# Designing a minibinder against a phage protein

The target is a phage protein, or possibly one domain of it.

Target sequence: MGVLFKKDTITIYNKYYSTKDDIDKYQRTVIKGVNWQGKKHATVSDKGLLLADSTLIFIDKLDNYISPKKFAKLSDPERPNYFTFTQGDKIVKGEVYFEITGVKPYRVADLEQNFDDVIDVKSVSIMDTHMEVEGV

Starting binder sequence: DLLEKLLKAMRAIREQVVLPASANYANIYKVIARQIFKESDVSEEEAERLAEEAIRRMEEEEAQQ

Predicted structure:
């Protein structure tokens, strides 16, 4: 049990397609004991200085994590038992009680307006003992 | 020991994951057991017994908190 591991909490919003309602929906899961690292990057290109922020999140391997493809195939009763990291999912730093319903004031844009540390998942790397999630 | 591996995994979920209101930890414990037993040579009968024992211990630990 490392000090780096236990200091942060995140809230994940997994986008899924609801066949019952024929719309995209979001499932919210809170994960405690992660390590959130915000990084600022500056890259010089032919077009000038480019500033980019990225976030790297270190998460223990949890047995209710499944791959994005398997998550997409879950039935409605099974889906709440799992979480994933798919490109386009949202992550917020902290334990956030905001549900994305798609109707104002509970849209994705409203989440981004009301919370400072909202990122889009870009990639996930699965290691032997942990996962590394990158987002912007 | 498979029982200890199950308990370690179940405790990690209980400590780190806050579930949606529509879910419960007992279903997740069953998921965990199934995934761990995929990689072991235990019989289906022994797997069920170990899973039931692990779940019972988790419920006892929660009741003592």
């Amino acid at each position: 049990m490392g000090v780096l591991f236990k200091k942060d909490t995140i809230t994940i919003y997994n986008k899924y397609y609801s066949t019952k309602d024929d719309i995209d929906k979001y499932q919210r899961t809170v994960i405690k004991g992660v390590n959130w690292q915000g990084k600022k990057h500056a890259t010089v290109s032919d077009k000038g200085l480019l500033l980019a922020d990225s976030t790297l999140i270190f998460i223990d391997k949890l047995d209710n994590y499944i791959s994005p493809k398997k998550f997409a195939k879950l039935s409605d009763p099974e889906r709440p038992n799992y979480f994933t990291f798919t490109q386009g999912d949202k992550i917020v730093k902290g334990e956030v009680y905001f549900e994305i319903t798609g109707v104002k004031p509970y849209r994705v844009a409203d989440l981004e307006q009301n919370f400072d540390d909202v990122i889009d998942v870009k990639s996930v790397s699965i290691m032997d003992t942990h996962m590394e999630v990158e987002g912007v | 020991d498979l029982l200890e591996k199950l308990l370690k995994a179940m405790r990690a979920i209980r400590e780190q994951v806050v579930l949606p209101a529509s879910a419960n930890y007992a279903n997740i414990y069953k998921v965990i057991a199934r995934q761990i037993f995929k990689e072991s040579d235990v019989s289906e009968e022994e797997a069920e017994r170990l899973a039931e024992e692990a779940i019972r211990r988790m419920e006892e630990e929660e009741a003592q908190q």

Every structure and binding outcome below is a computational prediction, and none has been measured.

## Step 1: Proline 20 to phenylalanine

Q: Pro20, in the binder's loop, rests against target Gln27. What happens with phenylalanine there?

A: Predicted affinity decreases sharply, and no reliable binding pose emerges. The loop may need proline's compact, rigid ring. The starting design remains the parent, the best design so far, on which the next replacement is made.

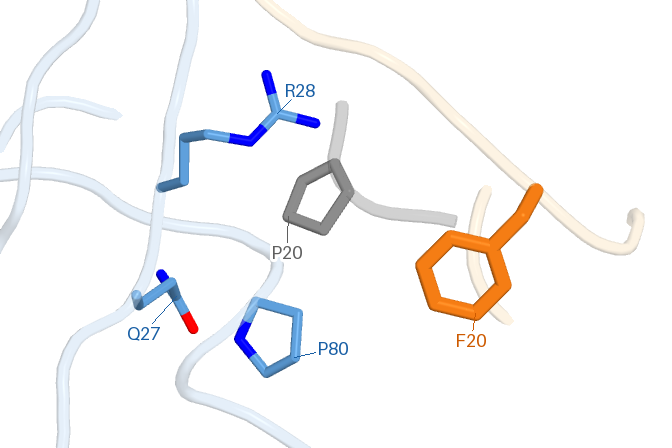
Proline 20 to phenylalanine, overlaid on the parent's pose near target Gln27, Arg28 and Pro80, with the old side chain gray, the new one orange and target residues blue. Each close-up shows one of several predicted models, with close polar atoms joined by dashes; the text goes by what most predictions agree on, which may be fewer bonds.

## Step 2: Glutamine 35 to asparagine

Q: Gln35, on the binder's second helix, grazes target Asp63, Ile66 and Tyr82. How does a shorter amide fare?

A: It brings a predicted gain and becomes the parent. Asn35 keeps only a light touch on Asp63, so the contacts do not explain the improvement.

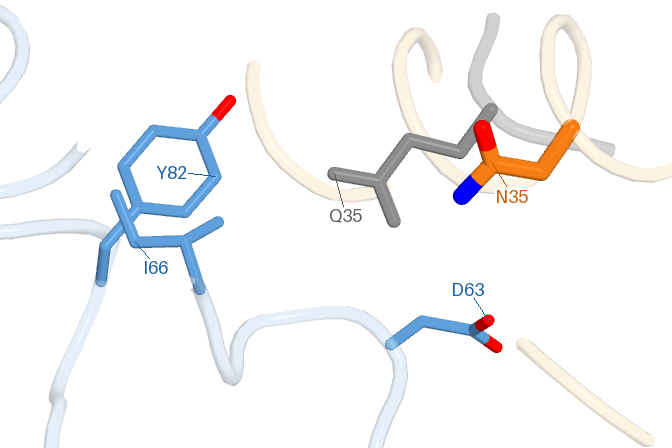
Glutamine 35 to asparagine, with target Asp63, Ile66 and Tyr82.

## Step 3: Asparagine 24 to glycine, asparagine 35 to histidine

Q: The backbone of binder loop residue Asn24 hydrogen-bonds to target Asn81, while binder Asn35 brushes target Asp63. What if both change?

A: The calculation strongly disfavors the pair and cannot place the binder with confidence. Glycine may loosen the loop, or histidine may crowd Asp63, but their effects cannot be separated.

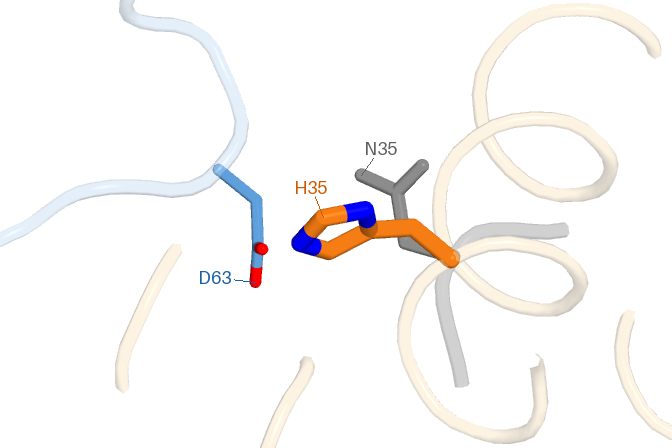
Asparagine 35 to histidine, overlaid on the parent's pose beside target Asp63.

## Step 4: Methionine 58 to isoleucine

Q: Met58, on the binder's third helix, makes no lasting contact with the target. Does isoleucine make a difference?

A: The prediction is essentially unchanged, and the parent stays. Ile58 also lies off the interface, which probably explains why.

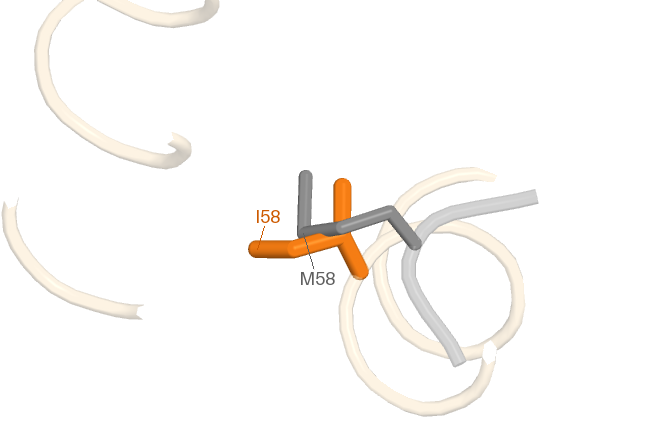
Methionine 58 to isoleucine, with no target residue near enough to draw.

## Step 5: Alanine 23 to tryptophan, isoleucine 32 to leucine

Q: Ala23 in the binder's loop touches target Pro80, and Ile32 on its second helix touches target Asp63. How do tryptophan and leucine compare?

A: Together they underperform badly in silico, leaving the pose uncertain. Tryptophan may be too large for the space beside Pro80, although leucine's different branching could also contribute.

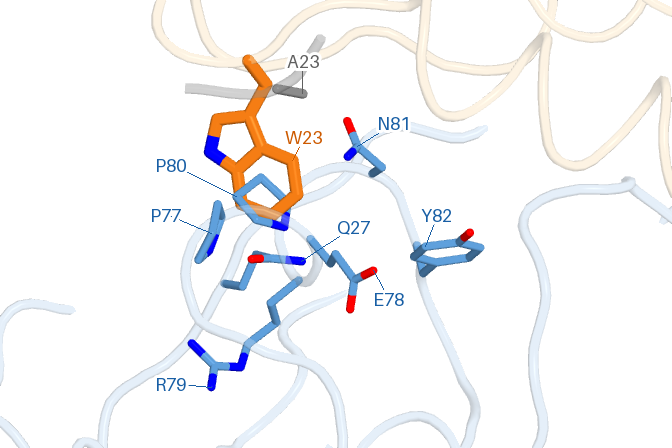
Alanine 23 to tryptophan, overlaid on the parent's pose near target Gln27 and Pro77 through Tyr82.

## Step 6: Valine 18 to proline

Q: Binder loop residue Val18 lies against target Val30, and their backbones share a hydrogen bond. What does proline do here?

A: It causes a large predicted loss, with no dependable pose. Proline lacks a backbone amide hydrogen and restricts the chain's shape, so it probably disrupts pairing with the target strand.

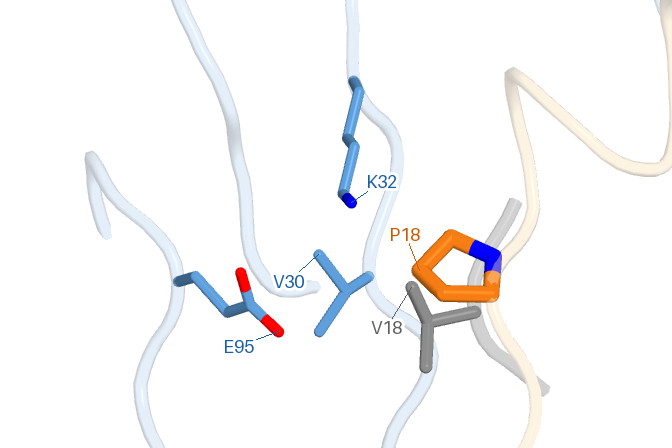
Valine 18 to proline, overlaid on the parent's pose near target Val30, Lys32 and Glu95.

## Step 7: Asparagine 27 to glutamine, isoleucine 28 to phenylalanine

Q: On the binder's second helix, Asn27 just reaches target Asn81, and Ile28 sits against target Asn64 and Asn81. What follows from enlarging both?

A: Predicted affinity increases greatly, making this the new parent. Both positions keep their partners, but the surroundings shift. Binder Val17, Val31 and Ile32 gain contacts with target Ile31, Asn81 and Asn64, respectively. Binder Ile13 and Gln16 let go of target Leu62, and binder Ala23 of target Pro80. The flat aromatic ring may cover the two target amides better, though this step alone cannot credit either replacement.

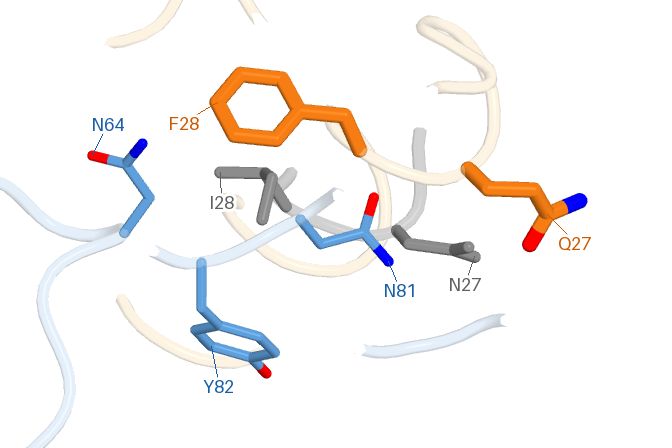
Asparagine 27 to glutamine and isoleucine 28 to phenylalanine, with target Asn64, Asn81 and Tyr82.

## Step 8: Leucine 19 to isoleucine

Q: Leu19, in the binder's loop, skims target Arg28, Asn64 and Pro80. How does its isomer perform?

A: It is heavily disfavored by the calculation. Ile19 has no persistent target contact, binder Pro20 loses target Gln27 and Pro80, and binder Ile32 loses target Asp63. New contacts from binder Ile13 and Gln16 apparently do not compensate. Branching next to the backbone may distort a loop that suits leucine's shape.

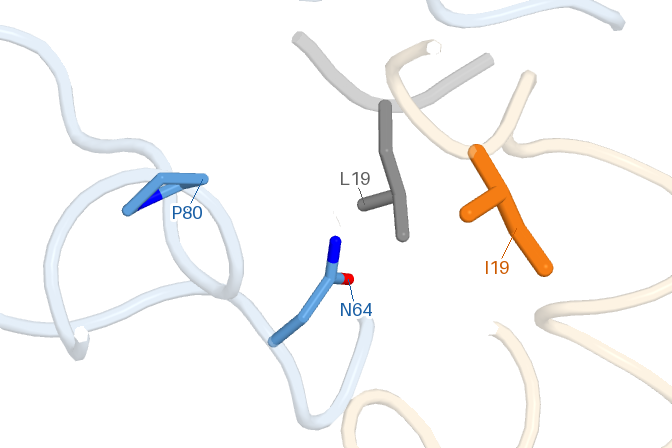
Leucine 19 to isoleucine, with target Asn64 and Pro80.

## Step 9: Glutamine 16 to arginine

Q: Gln16, on the binder's first helix, hydrogen-bonds to the backbone of target Lys32 through both its backbone and its side chain. What does arginine change?

A: Predicted affinity holds about level, so the parent keeps glutamine. Arg16 preserves both bonds and adds packing against target Lys32 and Leu62. The bonds may matter more than the extra contact.

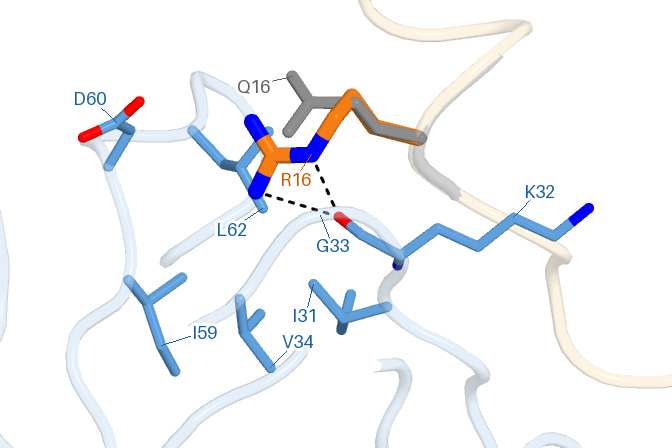
Glutamine 16 to arginine, with target residues including Lys32, Gly33, Asp60 and Leu62.

## Step 10: Asparagine 35 to tyrosine

Q: In the current parent, binder Asn35 hydrogen-bonds to the backbone of target Asp63. How does tyrosine fare in its place?

A: The predicted loss is large, and the binder finds no convincing pose. A bulky ring probably cannot fit where the short amide bonds, consistent with asparagine's earlier advantage over glutamine.

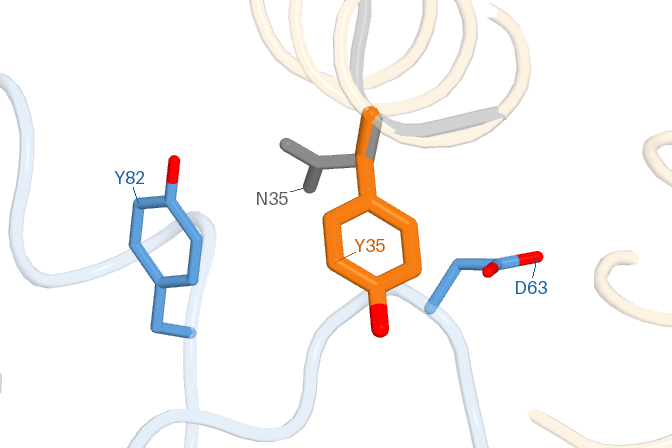
Asparagine 35 to tyrosine, overlaid on the parent's pose near target Asp63 and Tyr82.

## Step 11: Asparagine 24 to tyrosine, glutamine 27 to asparagine

Q: Binder Asn24 and Gln27 now both touch target Asn81 only lightly. What if the first becomes aromatic and the second reverts?

A: This variant underperforms by a wide margin in silico, and its placement is unreliable. Such light contacts explain little. Asn24 may help shape the loop, but neither this step nor step 3 isolates it.

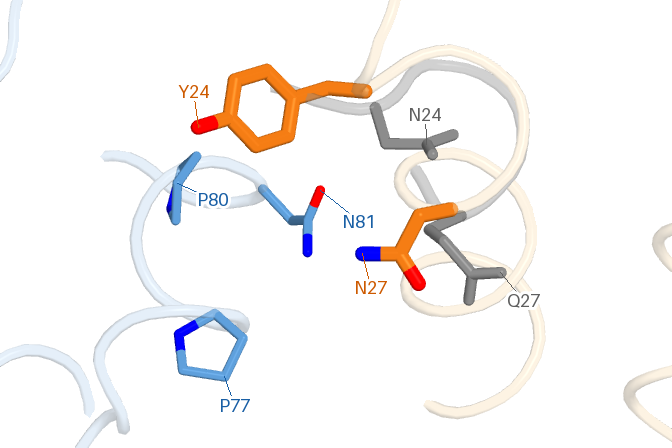
Asparagine 24 to tyrosine and glutamine 27 to asparagine, with target Pro77, Pro80 and Asn81.

## Step 12: Glutamine 16 to glutamate, proline 20 to tyrosine

Q: Binder Gln16 bonds to the backbone of target Lys32, and binder Pro20 now rests on target Gln27 and Pro80. What do an acid and an aromatic ring bring?

A: Predicted affinity decreases steeply, with no trustworthy pose. Tyrosine may repeat phenylalanine's problem in step 1. Glutamate could also contribute, since its charged side chain cannot donate a hydrogen bond.

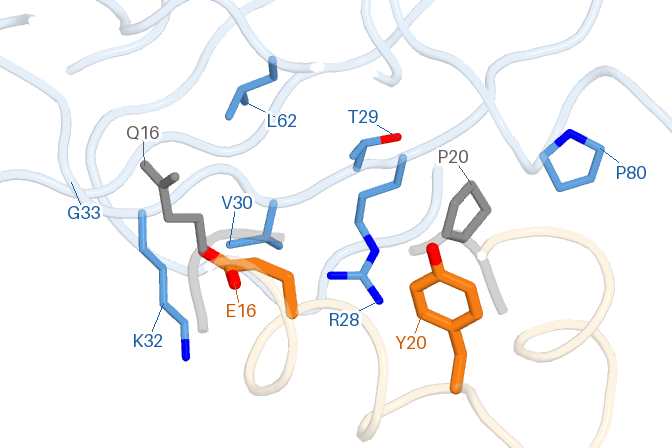
Glutamine 16 to glutamate and proline 20 to tyrosine, overlaid on the parent's pose near target residues including Arg28, Lys32, Leu62 and Pro80.

## Step 13: Isoleucine 13 to methionine

Q: Ile13, on the binder's first helix, now makes only glancing contact with target Asn64. What happens with a longer, unbranched side chain?

A: It outperforms the parent in silico and is carried forward. Met13 lies along target Leu62, Asp63 and Asn64, probably helped by its reach and flexibility. Binder Leu19 gains target Asn81, and binder Ala23 regains target Pro80. Meanwhile, binder Val31 trades Asn81 for Asn64, binder Ile32 leaves Asn64, and binder Asn35 loses its bond to the Asp63 backbone.

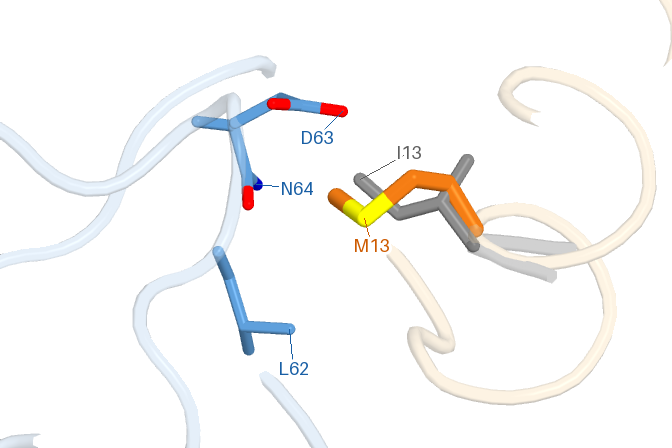
Isoleucine 13 to methionine, with target Leu62, Asp63 and Asn64.

## Step 14: Glutamate 15 to leucine, proline 20 to glycine

Q: Glu15, on the binder's first helix, grazes target Lys32, while binder Pro20 still meets target Gln27 and Pro80. How does replacing both turn out?

A: A large predicted loss follows, and the pose is unresolved. Leucine's share is unknown, but glycine may make the loop too flexible. Designs with larger and smaller residues at position 20 have now fallen short, suggesting that proline's particular shape matters.

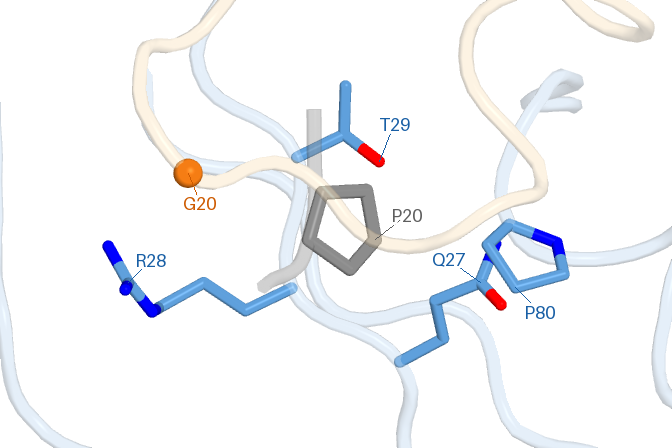
Proline 20 to glycine, overlaid on the parent's pose near target Gln27, Arg28, Thr29 and Pro80.

## Step 15: Arginine 34 to tyrosine

Q: Arg34, on the binder's second helix, hydrogen-bonds to target Tyr82. What if one tyrosine faces another?

A: The calculation strongly disfavors it. Tyr34 makes no sustained target contact, and binder Met13 and Val31 both lose target Asn64, although binder Gln27 settles against target Asn81. Reaching Tyr82 probably takes a long, flexible hydrogen-bond donor.

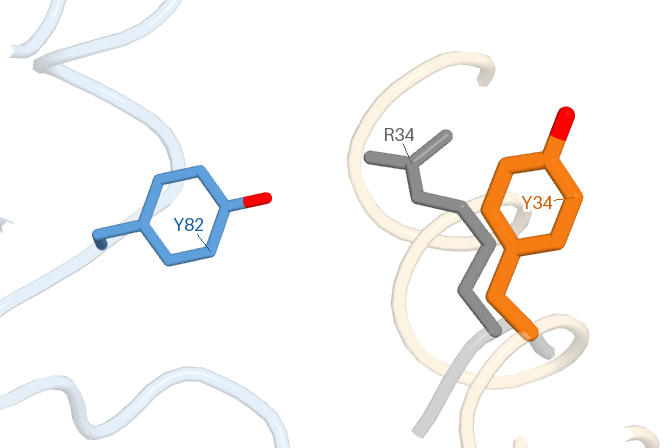
Arginine 34 to tyrosine, with target Tyr82.

## Step 16: Leucine 19 to glutamine

Q: Binder Leu19 now sits against target Asn81. How does a polar amide do beside this polar neighbor?

A: Predicted affinity decreases greatly, and no clear pose is found. Together with step 8, this suggests that the position needs both leucine's hydrophobicity and its shape.

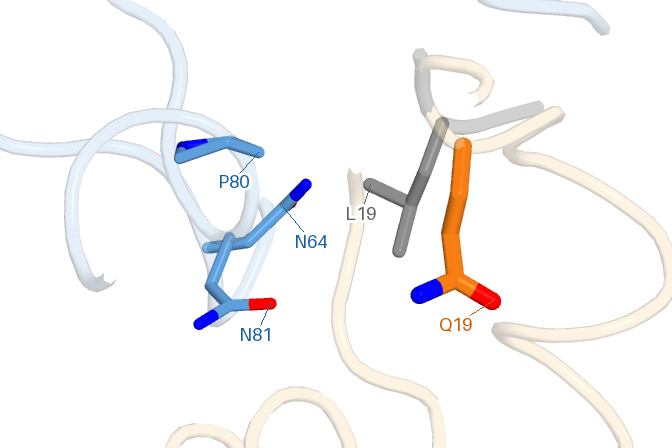
Leucine 19 to glutamine, overlaid on the parent's pose near target Asn64, Pro80 and Asn81.

## Step 17: Phenylalanine 28 to isoleucine

Q: Binder Phe28 covers target Asn64 and Asn81. What happens if it reverts while binder Gln27 stays?

A: The result is a predicted loss, so phenylalanine is retained. Ile28 touches both asparagines and target Tyr82, and binder Asn24 and Val31 gain contacts with target Asn81 and Asp63. However, binder Met13, Val17 and Val31 lose target Leu62, Ile31 and Asn64, respectively. The ring may help seat the wider interface, and it probably supplies at least part of the gain in step 7.

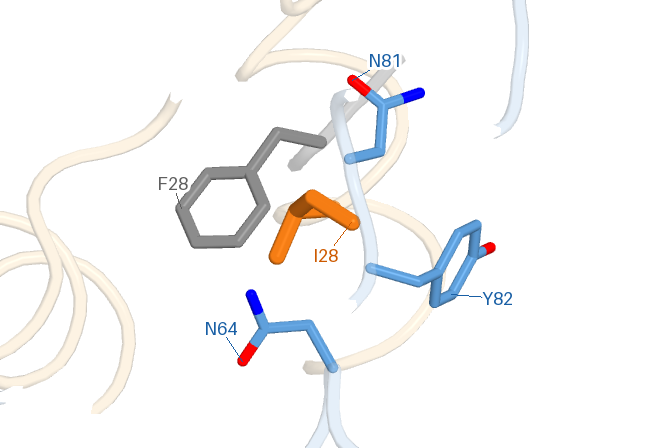
Phenylalanine 28 to isoleucine, with target Asn64, Asn81 and Tyr82.

## What this target wants from a binder

The best design comes from step 13 and far outperforms the starting binder in silico. It carries isoleucine 13 to methionine, asparagine 27 to glutamine, isoleucine 28 to phenylalanine and glutamine 35 to asparagine.

Final binder sequence: DLLEKLLKAMRAMREQVVLPASANYAQFYKVIARNIFKESDVSEEEAERLAEEAIRRMEEEEAQQ

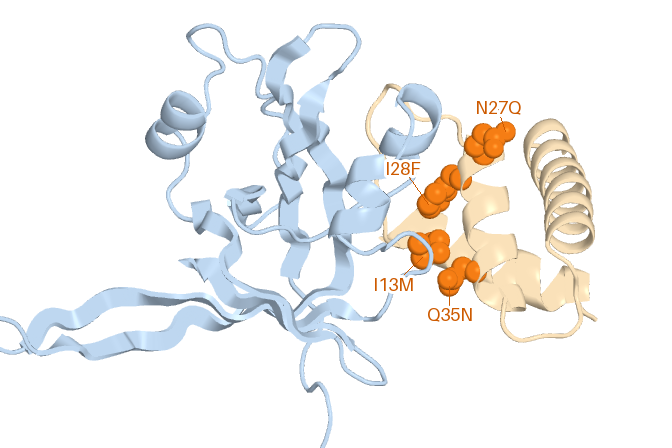
The final complex, with the target pale blue, the binder pale orange and side chains that differ from the start as orange spheres.

The predictions favor a binder that pairs its backbone with the target strand, using Gln16 and Val18 to bond to target Lys32 and Val30, with binder Val17 against target Ile31. Position 16 accepts glutamine or arginine, both side-chain hydrogen-bond donors. Further along the binder's loop, the favored arrangement puts hydrophobic Leu19 on target Asn81, rigid Pro20 on target Gln27 and Pro80, and small Ala23 beside Pro80.

On the binder's helices, the calculation prefers flexible Met13 along target Leu62 to Asn64, and aromatic Phe28 over target Asn64 and Asn81. Binder Val31 and Ile32 add nonpolar packing around target Asp63, Asn64 and Tyr82. Polar side chains appear to need matching reach: the binder's long Arg34 bonds to target Tyr82, and its short Asn35 to target Asp63.

The predictions argue against proline at binder position 18, isoleucine or glutamine at 19, and bulky aromatic rings at 20, 34 or 35. Tryptophan at 23 and replacements of Asn24 are also suspect, though they appear only in paired changes.